A phenylalanine on one of the target's helices sat amid the binding site, with valine and isoleucine side chains extending the nonpolar surface and polar and charged residues around it. The target was an anti-sigma factor antagonist from an Acidobacteriota bacterium, possibly a single domain of it.

Target sequence: MLEIKKEQVEPDIVVLHLSGRIGMGRTAEDLESAIQDLIQQNVSKVIVDLADVQRVDSTGFGTLVTSSQKLKRLSGEMRVVGAHGVVEEIAHSSQIPRIVPFHATLADAVAAFHSA

Starting binder, a 68-residue minibinder: SPYTPIIEALERAMKAVVHQAREAEDRGGREADRLKERLLRRHARFLKRLIKNIYLRMAEEAREAARQ

Here is the predicted structure of the unmutated complex.
Amino acid sequence: MLEIKKEQVEPDIVVLHLSGRIGMGRTAEDLESAIQDLIQQNVSKVIVDLADVQRVDSTGFGTLVTSSQKLKRLSGEMRVVGAHGVVEEIAHSSQIPRIVPFHATLADAVAAFHSA
Amino acid sequence: SPYTPIIEALERAMKAVVHQAREAEDRGGREADRLKERLLRRHARFLKRLIKNIYLRMAEEAREAARQ
């Protein structure tokens, strides 16, 4: 199961607060659809909050990578916050942070958008 | 393709993990080395699936572009 809550933190920055697991069932499709909806609303600066996410499999990470590339093509970016436990370990050992920037906190990710 | 450098980086990471798994296998005979090899090969399969997912998205985008 995956729950997605949207929060606009600045006029051009939206946070997707994720809860549960990403990759099984329709969860990766739900995440992709949420990001596509933001793109259609002309939002291309997206923070994905994994603080309440226990697992991300290869399909879930694939969705994060490909959605990040879509946002970059629109002169935007995806940033990830709150990764922990096994999710953080797998992401780092798979070099995902080299592709999609990771930050410890939401405030750090927002500050990174301001410095970019 | 904007995916090409990402796929190349992931392929390099996968080859490094496979290499480490082979080193653990070559040292093998002890249970700790066999466990390490199994975990490394599981990680390599994870990377292979990730790369496949990215290739599938590339193929979808190419088909969409051809319809334009």

None of these binders was made or assayed, so every structure and outcome is a computed prediction.

The binder met the site with two helices. Each variant was built from the reference, the best design up to that point, and compared with it. Mutations always refer to the binder.

## Variant 1: positions 10 and 16

Once Leu10→Phe and Ala16→Arg were in the sequence, predicted affinity was higher. On the first helix, Leu10 had reached only target Ile99, whereas the larger ring also met Val65 and Ile96, probably covering more nonpolar surface. Arg16 only grazed target Gln95. Both mutations were carried into the new reference.

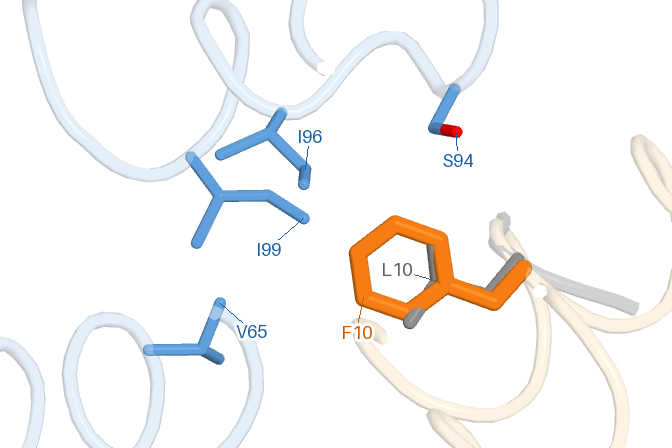
Leu10→Phe with the old side chain in gray, the new in orange, and target Val65, Ser94, Ile96 and Ile99 in blue. Here and below, any dashes link polar atoms that lie close in one sampled model; the text follows the consensus of the predictions, so the two can differ.

## Variant 2: positions 6 and 46

Predicted affinity after Ile6→Met and Phe46→Tyr was greatly reduced. Ile6 had rested against target Val65, Gln69 and Ile99, and Phe46, on the second helix, against target Asp57, Ser58, Phe61 and Ile90. The variant could not be placed reliably, so it was unclear whether the flexible methionine or the added hydroxyl was responsible. The reference stood.

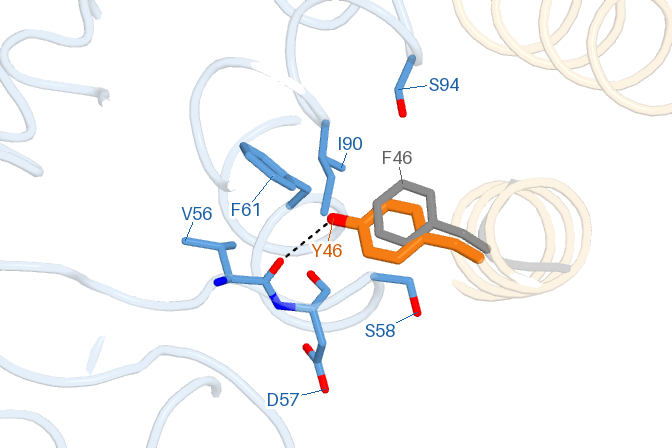
Phe46→Tyr near target Asp57, Ser58, Phe61 and Ile90.

## Variant 3: positions 46 and 53

Phe46→Lys with Asn53→Gln was likely, by prediction, to be severely detrimental to binding. No trustworthy binding arrangement emerged. Lysine put a charge where a ring had met nonpolar groups, and the longer glutamine may have disturbed Asn53's hydrogen bonds to target Thr59 and the Ser58 backbone. Neither was kept.

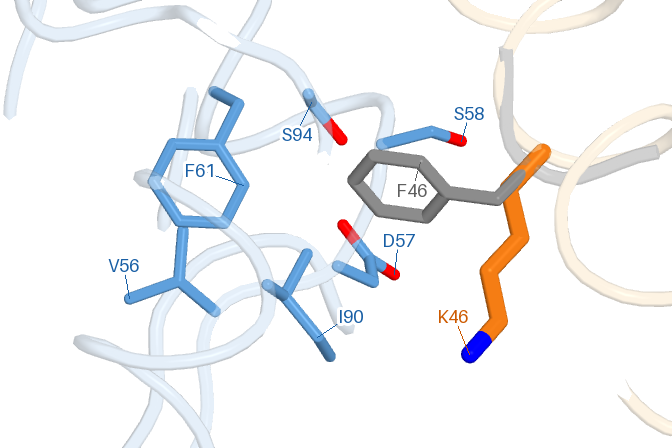
Phe46→Lys laid onto the earlier design's pose, near target Asp57, Ser58, Phe61 and Ile90.

## Variant 4: positions 46 and 50

Phe46→Tyr with Leu50→Val was flagged for a large predicted affinity loss. Both original side chains had touched target Phe61, so making one more polar and the other shorter may have undermined that shared contact. The modelled complex was too uncertain to confirm this, and the variant was dropped.

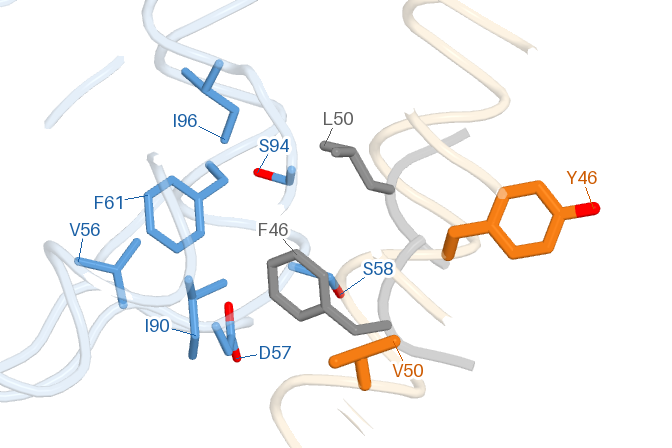
Phe46→Tyr and Leu50→Val near target Ser58, Phe61, Ile90 and Ile96.

## Variant 5: positions 6 and 10

The thing to know about Ile6→Thr and Phe10→Leu was that they sharply weakened the modelled interaction. Thr6 hydrogen-bonded to target Gln69 but lost Val65, while Leu10 gave up target Val65 and Ile96. Both still touched Ile99. The hydrogen bond apparently could not repay the lost nonpolar contact, and the reference remained.

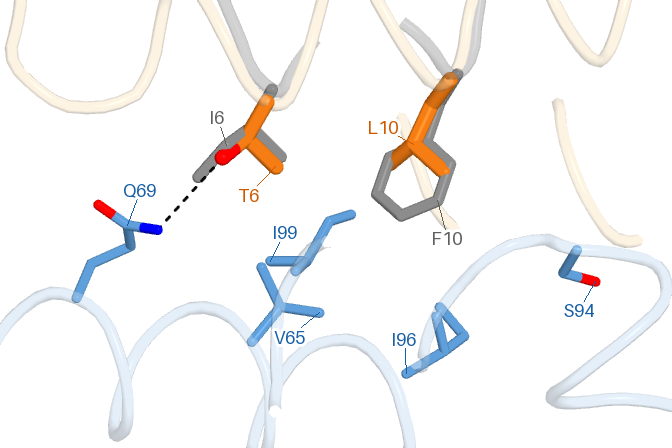
Ile6→Thr and Phe10→Leu with target Val65, Gln69, Ile96 and Ile99.

## Variant 6: positions 6 and 46

With Ile6→Gln and Phe46→Leu in place, expected affinity was far lower. The binder adopted a different pose, in which neither position held a lasting contact. Losing a nonpolar side chain on one helix and a ring on the other may have unseated it. Both mutations were discarded.

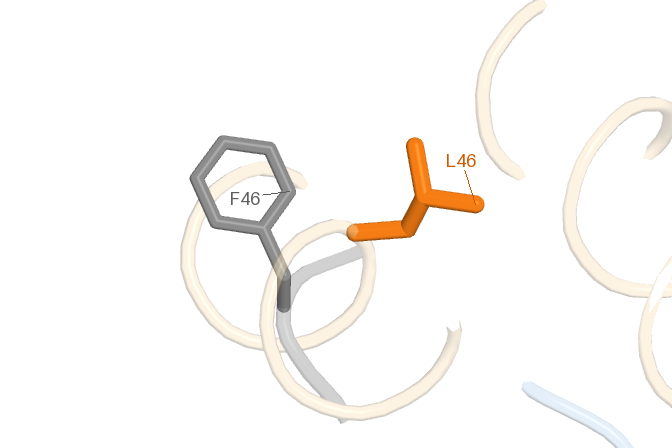
Phe46→Leu with the old binder laid onto the new pose, where no target residue is close enough to draw.

## Variant 7: positions 9 and 58

After Ala9→Leu and Met58→Glu, computed affinity improved. Ala9 had made no consistent contact, but leucine reached target Gln95, Arg98 and Ile99. Binder position 58 stayed clear of the target before and after, which made leucine's added surface the likelier explanation. This variant became the reference.

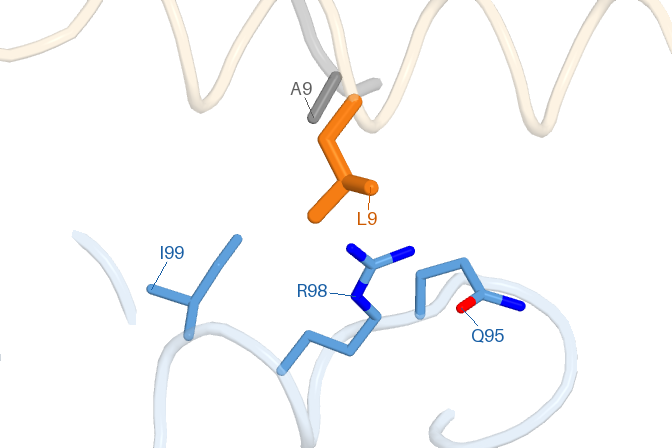
Ala9→Leu beside target Gln95, Arg98 and Ile99.

## Variant 8: positions 3 and 49

Relative to the reference, Tyr3→Gln with Arg49→Ser was predicted to be detrimental. Tyr3 had lain against target Thr66 and Gln69; glutamine held neither, and binder Ile6 also slipped off target Val65. Ser49 hydrogen-bonded to target Ser58, which arginine had only brushed, but this seemingly did not make up for the ring. The pair was set aside.

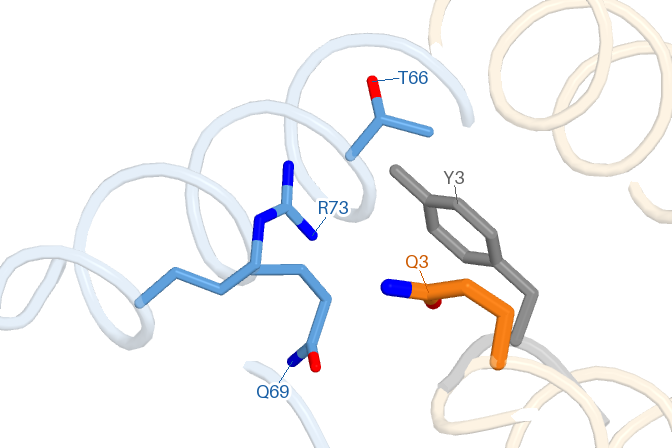
Tyr3→Gln near target Thr66, Gln69 and Arg73.

## Variant 9: positions 3 and 54

Tyr3→Gln with Ile54→Leu raised a flag for a predicted drop in affinity. Gln3 only skimmed target Thr66, while Leu54 kept target Val65 and added Gly62. Elsewhere, binder Phe10 traded target Ile99 for Ser94, binder Arg57 gained a hydrogen bond to target Thr63, and binder Glu61 lost its salt bridge to target Arg73. The missing tyrosine and salt bridge may have outweighed the gains. The reference was unchanged.

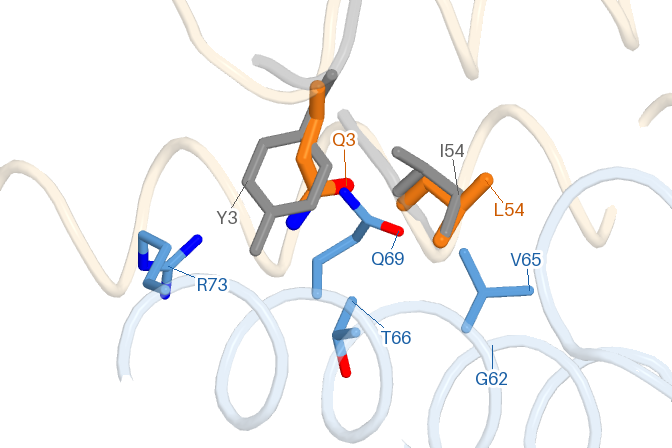
Ile54→Leu and Tyr3→Gln with target Gly62, Val65, Thr66, Gln69 and Arg73.

## Variant 10: positions 9 and 61

The main point about Leu9→His and Glu61→Met was that they greatly weakened predicted binding. His9 retained leucine's contacts and added a hydrogen bond to the backbone of target Gln95, and binder Ile54 picked up target Thr66. Uncharged Met61, however, gave up the salt bridge to target Arg73. That was the visible loss, though it may not explain so large a decline. Neither mutation was retained.

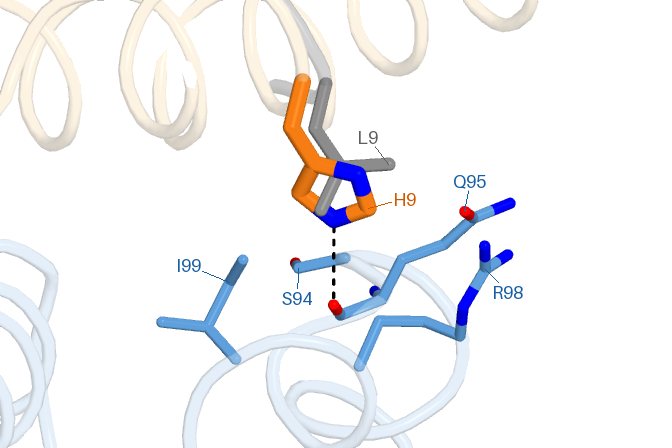
Leu9→His beside target Gln95, Arg98 and Ile99.

## Variant 11: positions 10 and 46

Once Phe10→Met and Phe46→Glu were introduced, computed affinity fell steeply. Met10 made only glancing contact with the target patch around Val65, Ile96 and Ile99, and Glu46 merely brushed target Ser58. A carboxylate probably suited neither the nonpolar Phe61 and Ile90 of the target nor its acidic Asp57. The reference kept both rings.

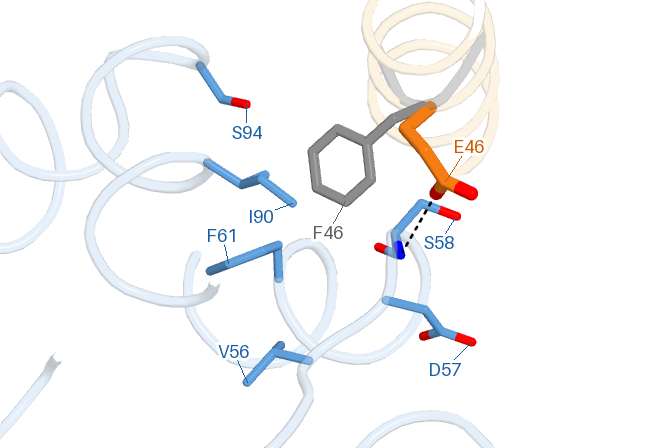
Phe46→Glu near target Asp57, Ser58, Phe61 and Ile90.

## Variant 12: positions 9 and 46

Expected affinity following Leu9→Arg and Phe46→Leu was much reduced. As in the earlier Leu46 variant, the pose changed, and neither new side chain kept a stable contact. Leucine may have been too small to stand in for the ring, and Arg9 may have been repelled by target Arg98. The variant was dropped.

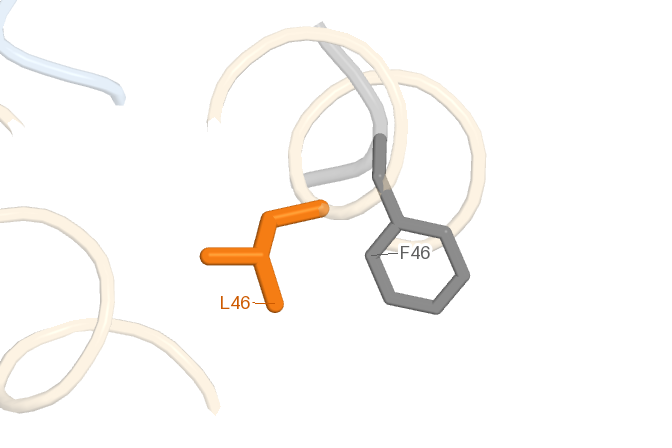
Phe46→Leu with the old binder laid onto the new pose, with no target residue near enough to show.

## Variant 13: positions 6 and 47

Ile6→Thr with Leu47→Pro was modelled as highly detrimental to binding, and no dependable pose was found. Threonine offered less nonpolar surface toward target Val65 and Ile99. Leu47 had touched target Ser94, and proline, which lacks a backbone amide hydrogen, may have distorted the second helix right beside binder Phe46. Neither went forward.

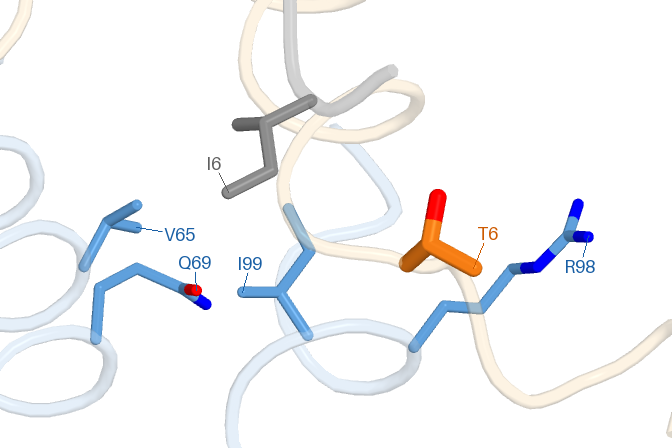
Ile6→Thr laid onto the earlier design's pose, near target Val65, Gln69 and Ile99.

## Variant 14: positions 9 and 16

The flag on Leu9→Lys and Arg16→Met was a predicted affinity loss. Lys9 replaced leucine's snug contacts with a positive charge close to target Arg98, a probable repulsion. Met16 lost arginine's faint touch on target Gln95. Binder Ile54 gained target Thr66, but the reference held.

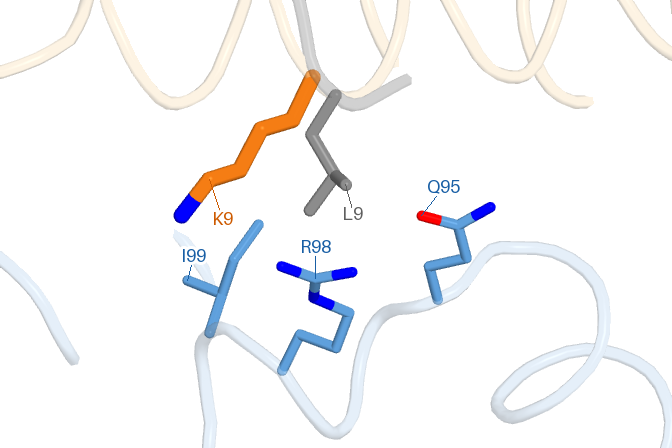
Leu9→Lys near target Gln95, Arg98 and Ile99.

## Variant 15: positions 13 and 55

The thing to know about Ala13→Val and Tyr55→Lys was that they strengthened the predicted interaction. Ala13 had scarcely reached target Gln95, whereas valine settled against both Ser94 and Gln95, plausibly filling a gap. Binder position 55 made no lasting contact either way. Binder His43 gained target Ile90, although binder Leu9 and Phe10 lost target Gln95 and Ile99, respectively. Both mutations entered the reference.

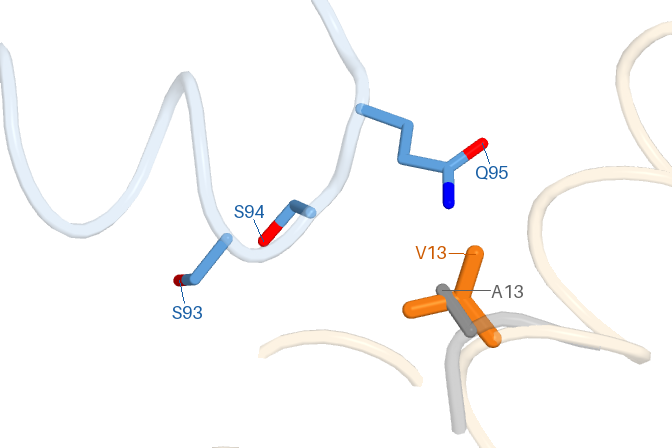
Ala13→Val beside target Ser93, Ser94 and Gln95.

## Variant 16: positions 50 and 57

With Leu50→Val and Arg57→Met in the sequence, modelled affinity was lower. Val50 touched target Ser58 instead of Phe61, and binder His43 lost target Ile90. Met57 kept target Thr66 and removed a positive charge near Lys70, but forfeited the salt bridge to target Glu32. The losses apparently dominated, and the pair was not kept.

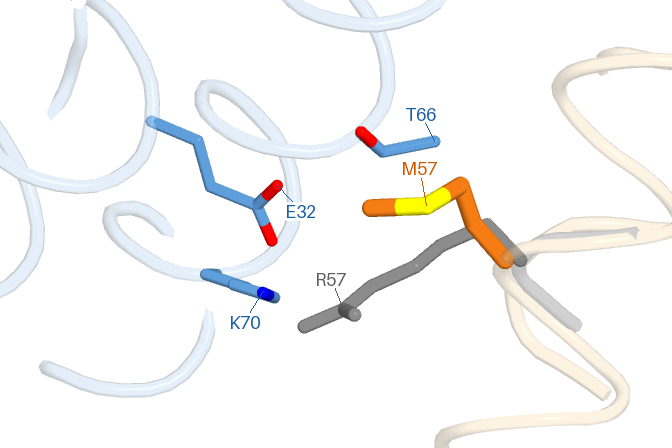
Arg57→Met with target Glu32, Thr66 and Lys70.

## What the predictions favored

The best design was variant 15, which carried Ala9→Leu, Leu10→Phe, Ala13→Val, Ala16→Arg, Tyr55→Lys and Met58→Glu. It was predicted to bind far better than the starting binder, with a confidently modelled interface.

Final sequence: SPYTPIIELFERVMKRVVHQAREAEDRGGREADRLKERLLRRHARFLKRLIKNIKLREAEEAREAARQ

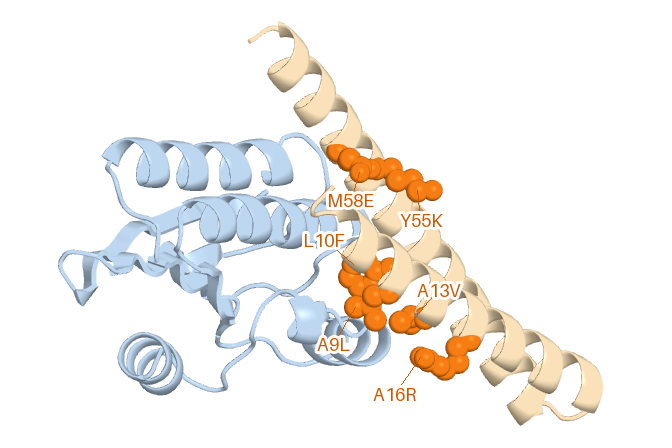
The final complex, with the target in pale blue, the binder in pale orange, and side chains that differ from the start as orange spheres.

Because mutations came in pairs, each position's preference was an inference. On the binder's first helix, the predictions favored a continuous, largely nonpolar face: Tyr3 against target Thr66 and Gln69, Ile6 and Phe10 over the patch of target Val65, Ile96 and Ile99, Leu9 beside target Arg98 and Ile99, and Val13 at target Ser94 and Gln95.

On the second helix, they favored Phe46 and Leu50 against target Phe61, supported by binder His43, Leu47, Asn53 and Ile54. Binder Arg57 and Glu61 supplied complementary charges for target Glu32 and Arg73.

They disfavored every replacement tried for Phe46, smaller or more polar residues at binder positions 3, 6, 10 and 50, a positive charge beside target Arg98, proline within the second helix, and the loss of either salt bridge. A new hydrogen bond did not rescue variants that surrendered nonpolar contact or a charge pair.